Designing a minibinder against PTS sugar transporter subunit IIA

The target is subunit IIA of a bacterial phosphotransferase system (PTS), which couples sugar uptake to phosphorylation. The site combines a helix bearing leucines and basic residues with neighboring loops and a strand.

Target sequence: MRISDILNESRTFFDVPGKNKQELIVNIVERAAKASNEIKNVKKFTQEVLEREALGSTGIGDEVAIPHARTENVNQLLMAFARAKEPIDFEAEDGLPVRLIFLMGVPIKELKSYLNILAKLSRVIKIQKVRDVLSQTNNPKEVIEIIKLAEDGLIT

Starting binder, a helical protein of 64 residues: MITAEELVQMHINGEIDAKETLRRALERGEIDTAFLVRFLDTIEEKGLFDEIVDQADEVNKEMQ

Here is the predicted structure of the unmutated complex.
Amino acid sequence: MRISDILNESRTFFDVPGKNKQELIVNIVERAAKASNEIKNVKKFTQEVLEREALGSTGIGDEVAIPHARTENVNQLLMAFARAKEPIDFEAEDGLPVRLIFLMGVPIKELKSYLNILAKLSRVIKIQKVRDVLSQTNNPKEVIEIIKLAEDGLIT
Amino acid sequence: MITAEELVQMHINGEIDAKETLRRALERGEIDTAFLVRFLDTIEEKGLFDEIVDQADEVNKEMQ
């Protein structure tokens, strides 16, 4: 399974507002719910993501966070990309604020698929060129394209 | 505190069951996401990804 199998242009959002990570997460989930019919109960899913984040930060460094929930409230493994309008404190391991967010909704039965995608996402975002494009683009096609190139080993 | 690399080495040595540990941590939401990322990188480098991830997923699936 590729990142581009679960992330598409309709679930890429730029300059999403939020004064803190909770507000930012709410705003990202609302946009993802409008762009996809995979989220069944938007309010419940939002609460689950916020509850998961409260247990421990999903900031993984390099200005990236992966807010997520394992839930019955999504029909399939779901990913959305968002760039925050302002960098937000996620209590990330490297002490940097977060600007690049990959929201994930994870069906309970999709553990292997989730771990596989998380590993691929981790490798892709380690590439500086990928983070540079994601930070600067306003074109959803460029988001998908740079991720595909990285997945194919065509940029390092 | 144990590192991702130490956890993987303990699994290799037969001292822990890393796949069960991973499964429990994910169900509870107790695993640090940065730690999980490093763990997944480490098991892939060691050729253990399918062993550990497949067994974790297989156990979750059989709970149906």

All structures and binding effects here are computed predictions, not experimental findings.

At the start, the binder's third helix lays L36, V37 and L40 against a patch formed by target I60, L115, L118 and S122, while its R38, D41 and E44 pair with charges nearby. From the fourth helix, F49 rests on target N116 and A119, and D54 pairs with target K112. Each variant is made from, and compared with, the best design so far, called the template.

The predicted effect of R38->N/L40->I/D41->N on binding is roughly neutral. Positions 38 and 41 give up salt bridges to target E93 and K126, and I40 keeps target L115 but loses L118. New interactions may compensate, including a hydrogen bond from N41 to target S122 and a salt bridge from binder D50 to target K112. The edits are not kept.

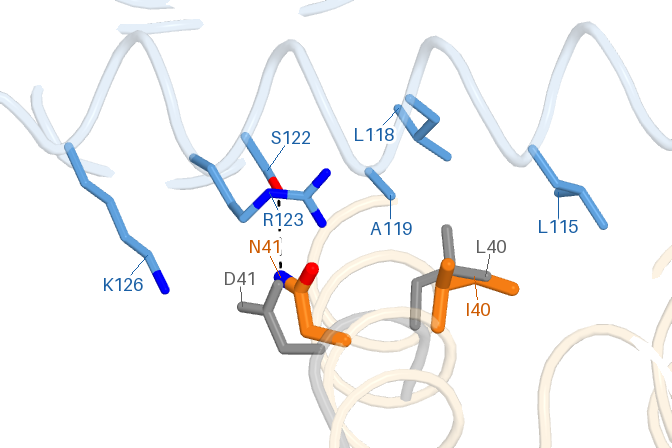
D41->N and L40->I near target L115, L118, S122 and K126, with old side chains gray, new ones orange and target residues blue. Throughout, dashed lines are the polar contacts of just the one model drawn; a bond that most other predictions lack is treated as absent in the text.

In the model, F49->Y/D57->P leaves binding to the target about unchanged. Y49 stays on target N116 and A119 and adds hydrogen bonds to N116 and the L115 backbone, while proline loses the hold that D57 has on target K112. Gain and loss may cancel, and the template stays.

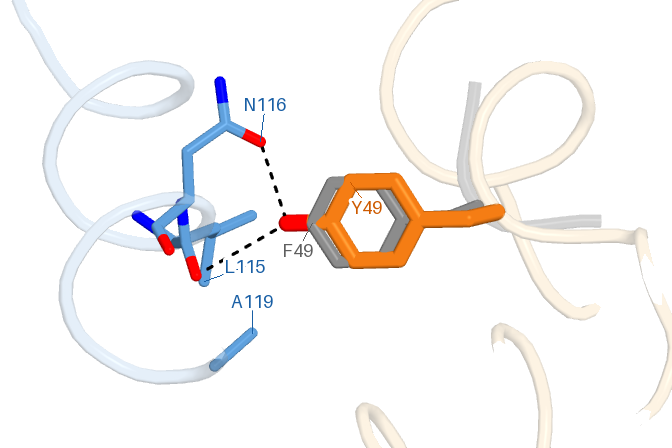
F49->Y beside target L115, N116 and A119.

L26->I/D57->S is expected to leave binding much as it is. I26 still touches target L111 and L115 and also reaches R70, and serine preserves the hydrogen bond to the target K112 backbone. The new side chains seem to do the work of the old, and neither is adopted.

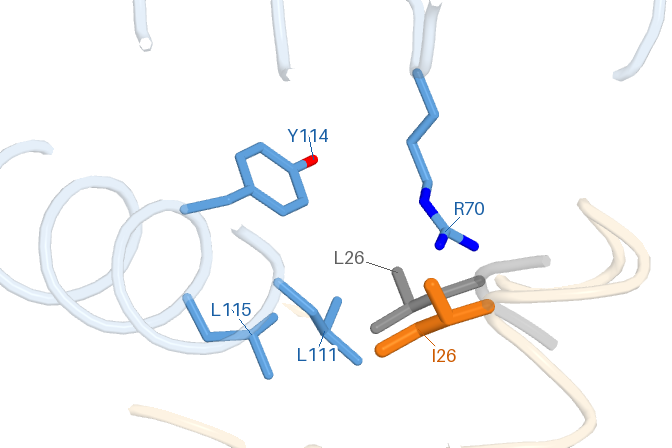
L26->I among target R70, L111, Y114 and L115.

Adding I31->Y/F49->W to the binder should make predicted binding tighter. The larger ring of W49 covers target L115 as well as N116 and A119. Y31 only grazes target R52, to which I31 makes a backbone hydrogen bond. Wider nonpolar coverage by tryptophan is a plausible cause, although this variant does not separate the edits. It becomes the template.

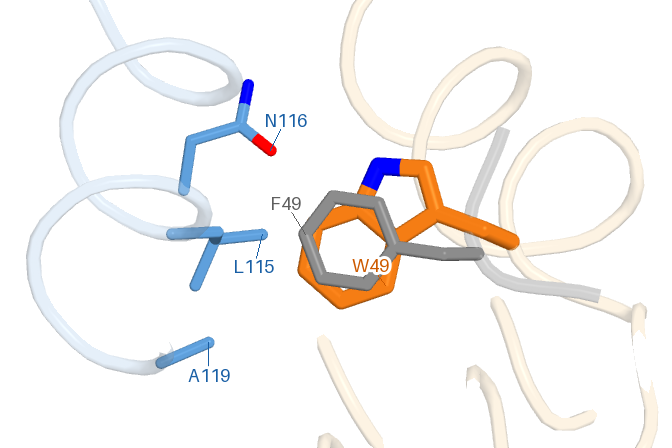
F49->W against target L115, N116 and A119.

The computed effect of A34->Y/D54->W is detrimental. In the template, the small A34 sits against target I60, and D54 pairs with target K112. The variant cannot be placed reliably, so crowding at 34 and the cost of removing the charge at 54 are only inferences. The template stands.

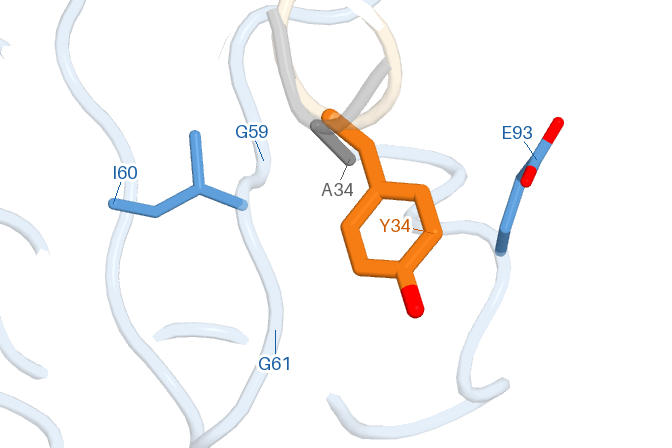
A34->Y by target G59, I60, G61 and E93.

R28->K/E44->W/D57->L leaves modelled binding essentially unchanged. K28 loses a faint contact with target L55, and W44 leans on target R123 in place of a salt bridge. L57 spreads over target L111, K112 and L115, but binder L36 and V53 lose their leucine contacts, perhaps offsetting that gain. Nothing is carried forward.

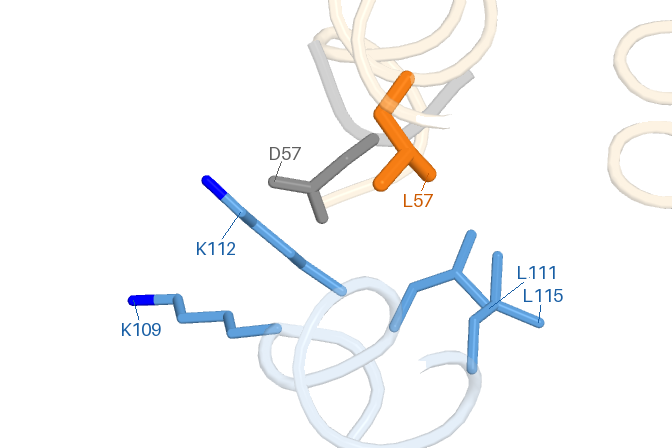
D57->L near target K109, L111, K112 and L115.

D41->E/V53->A/D54->L is expected to weaken binding. E41 keeps target K126 but trades the template's salt bridge with R123 for a hydrogen bond to S122. A53 touches target K112 instead of L115, and L54 cannot pair with that lysine. Lost charge pairing and thinner packing could both contribute, and the variant is dropped.

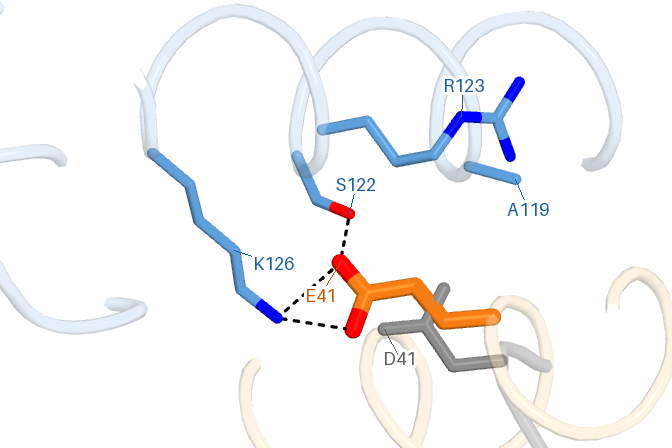
D41->E facing target S122, R123 and K126.

Adding R38->Y/W49->I/Q64->E should make predicted binding much weaker. The edits remove the partner of target E93, the ring lying across target L115, N116 and A119, and the glutamine beside target K109. No dependable bound arrangement emerges to show which matters most, and the template is retained.

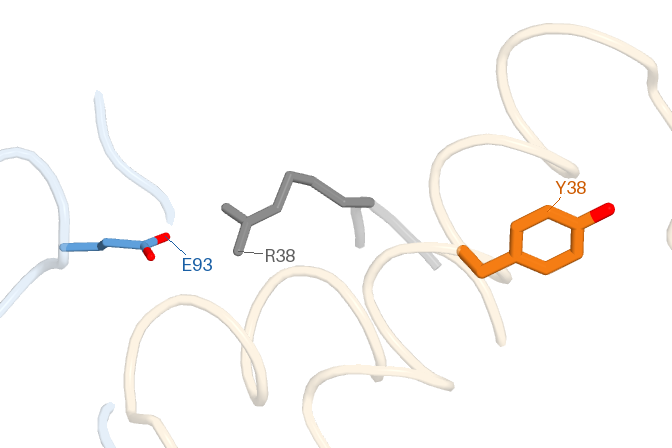
R38->Y near target E93, with the variant laid onto the template's pose.

The predicted effect of V37->Q/N60->W is strongly detrimental. In the template, V37 nestles against target L118 and S122, while binder N60 hydrogen bonds to target R70 and the I108 backbone. The variant's placement is uncertain, but glutamine plausibly brings polarity to a greasy spot, and tryptophan is unlikely to reproduce asparagine's bonds. Both are discarded.

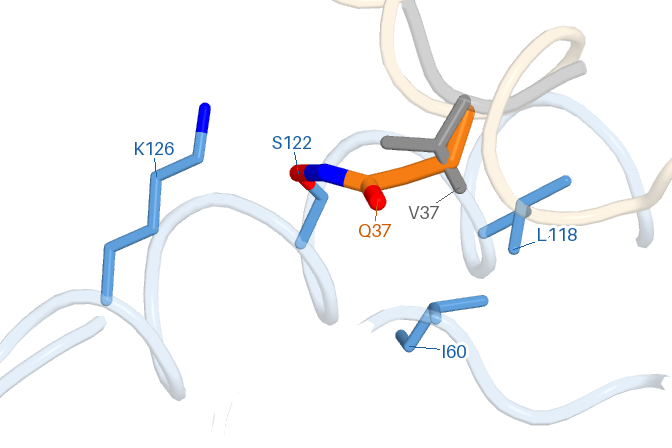
V37->Q amid target I60, L118, S122 and K126.

In the model, A34->D/R38->K/N60->F weakens binding to the target. D34 puts a negative charge near target E93, just as K38 lets go of that glutamate. F60 lies against target R70 and L111 without the hydrogen bonds of N60. Repulsion and lost polar contacts are both reasonable explanations, and the template stays.

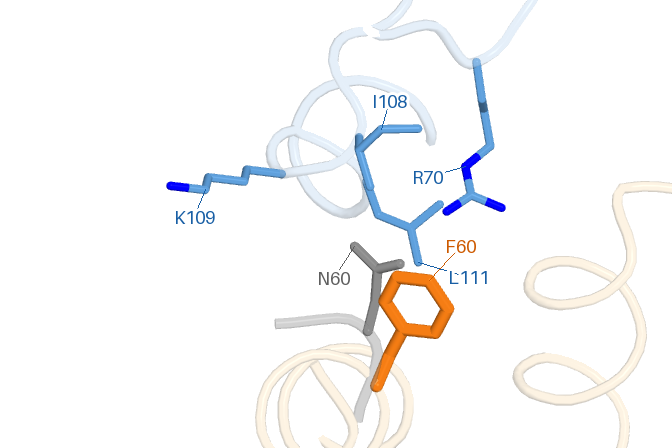
N60->F beside target R70, I108, K109 and L111.

A34->L/D54->F is expected to weaken binding. L34 touches target E93 as well as I60, while F54 finds no lasting partner to replace target K112. Binder T33 also loses its backbone hydrogen bond to target S57, as it does with D34, suggesting that bulk at 34 may shift the fit against this loop. The variant is set aside.

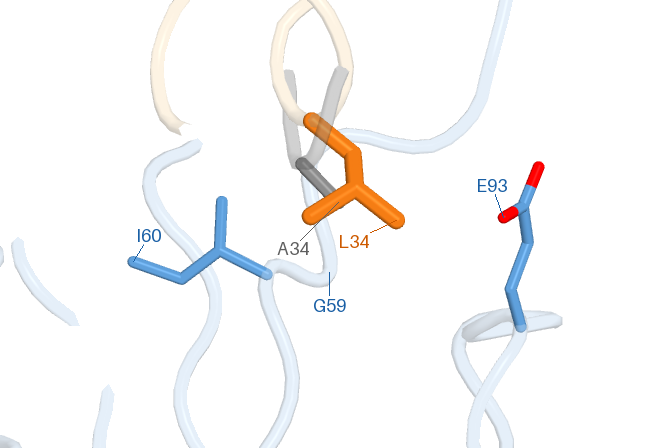
A34->L next to target G59, I60 and E93.

Adding A34->E/Q64->R should make computed binding weaker. The model offers no trustworthy pose, but the template places position 34 near target E93 and position 64 on target K109. Each edit could therefore bring like charges together, and neither is kept.

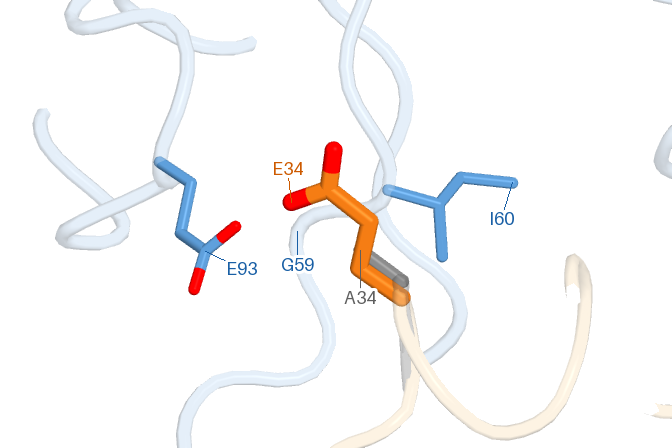
A34->E with target G59, I60 and E93.

The modelled effect of L36->F/V37->L is detrimental. Both residues keep their contacts, with F36 adding target L115 and L37 adding target I60. Binder T33 exchanges one kind of hydrogen bond to target S57 for another. These contacts do not explain the decline, a reminder that touching more need not mean fitting better. The template remains.

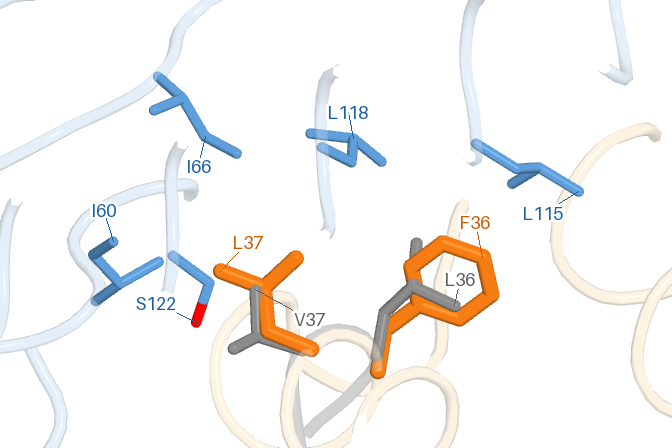
V37->L and L36->F against target I60, I66, L115, L118 and S122.

L22->Y/L26->V/Y31->F weakens predicted binding to the target. In the template, L26 rests on target L111 and L115, while L22 and Y31 merely brush target L115 and R52, respectively. Without a reliable structure for the variant, the cause stays open. The edits are not adopted.

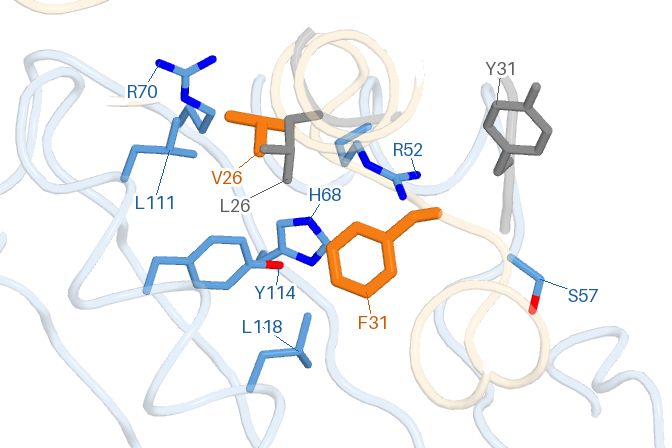
Y31->F and L26->V near target R52, R70 and L111, with the variant laid onto the template's pose.

E44->K/D57->E is expected to leave binding about as it is. Reversing the charge at 44 removes the salt bridge to target R123, while E57 forms one with target K112. These may balance, or the E44 pairing may simply be worth little, as the W44 variant also suggests. The template is unchanged.

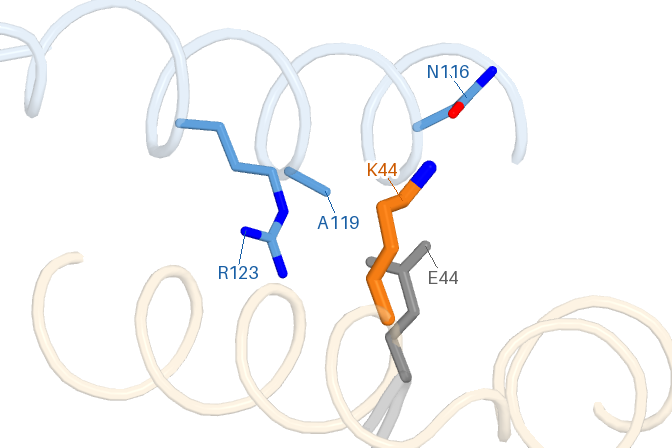
E44->K near target N116, A119 and R123.

Adding W49->L/D54->W should make predicted binding far weaker. The binder gives up both its aromatic cover over target L115, N116 and A119 and its salt bridge to target K112, and the model cannot settle on a pose. The result echoes earlier variants lacking a ring at 49 or an acid at 54, and the edits are dropped.

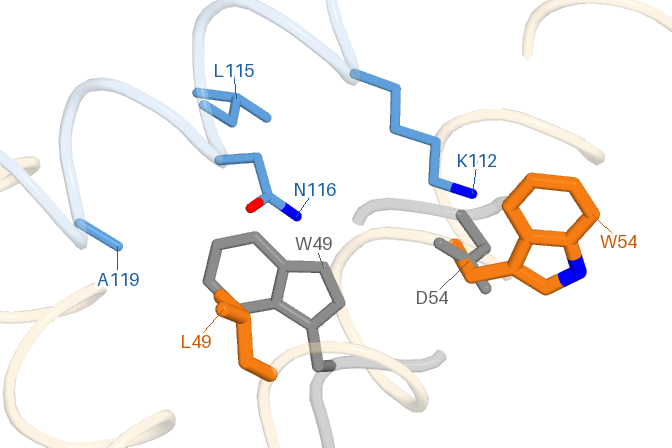
W49->L and D54->W along target K112, L115, N116 and A119.

The computed effect of R38->K/W49->F is about neutral. K38 loses target E93, and F49 keeps target N116 and A119 but not L115. Meanwhile binder L40 gains target A119, and V53 gains target K112. An aromatic ring at 49 thus seems to matter more than tryptophan itself, which cautions against crediting the earlier gain to W49 alone. The template keeps R38 and W49.

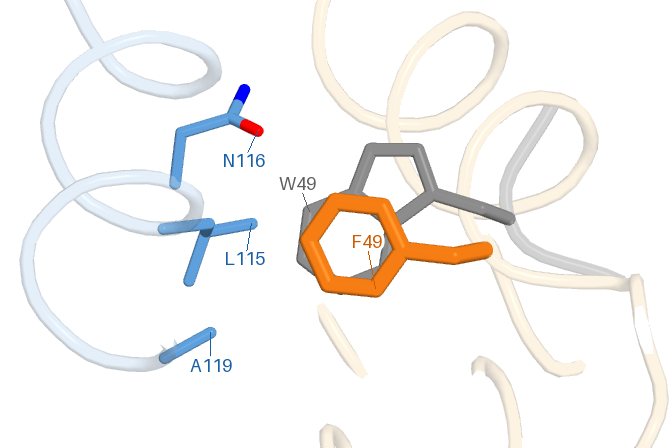
W49->F over target L115, N116 and A119.

In the model, L22->S/L26->V/E27->R greatly strengthens binding to the target. The edited residues themselves only lose contacts: S22 and V26 leave target L115, though V26 keeps L111, and R27 lacks the salt bridge of E27 to target R70. Elsewhere, binder E30 gains a backbone hydrogen bond to target R52, Y31 meets target L55, and L36 regains target L115, while some other contacts lapse. Smaller side chains may let the second helix settle differently, but the contacts do not account for so large a gain. This variant becomes the template.

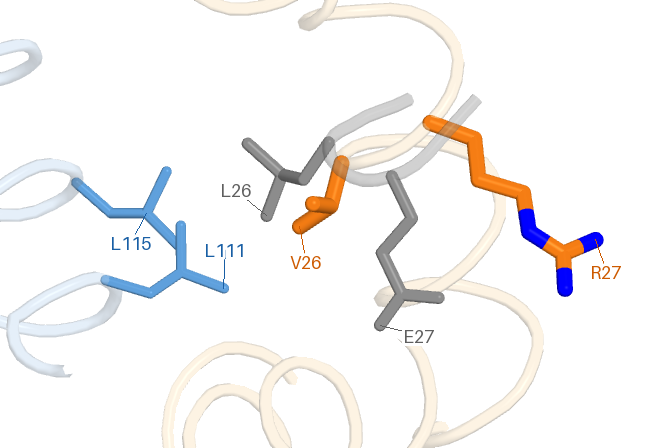
L26->V and E27->R with target L111 and L115, the old binder laid onto the new pose.

The best design overall is this last template, which carries L22->S/L26->V/E27->R/I31->Y/F49->W. It is predicted to bind far better than the start, and its interface is modelled with confidence.

Final sequence: MITAEELVQMHINGEIDAKETSRRAVRRGEYDTAFLVRFLDTIEEKGLWDEIVDQADEVNKEMQ

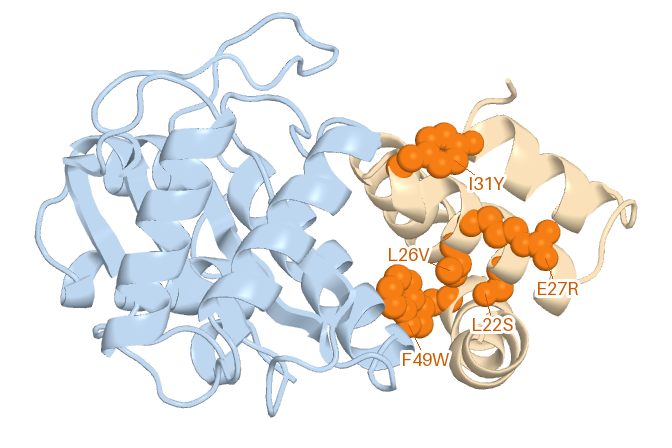
The final complex, with the target pale blue, the binder pale orange and side chains that differ from the start as orange spheres.

What does this target want from a binder? Since every variant combines edits, the lessons for single positions are inferences. The predictions favor a nonpolar center, with binder L36, V37 and L40 on the helix around target L115 and L118, and an aromatic ring at 49 over target N116 and A119. Around that center they favor a small residue at 34, an acid at 54 for target K112, and asparagine at 60 for target R70 and the I108 backbone. Binder T33, never edited, holds target R52, T58 and I60. On the second helix, S22, V26 and R27 are favored as a set, since V26 also appears in a variant predicted to bind more weakly.

Binder positions 44 and 57 accept varied chemistry, and the salt bridge from R38 can be lost without a clear predicted cost. The predictions disfavor variants that put bulk or negative charge at 34, enlarge 37, make 49 aliphatic, make 54 hydrophobic or place an aromatic ring at 60.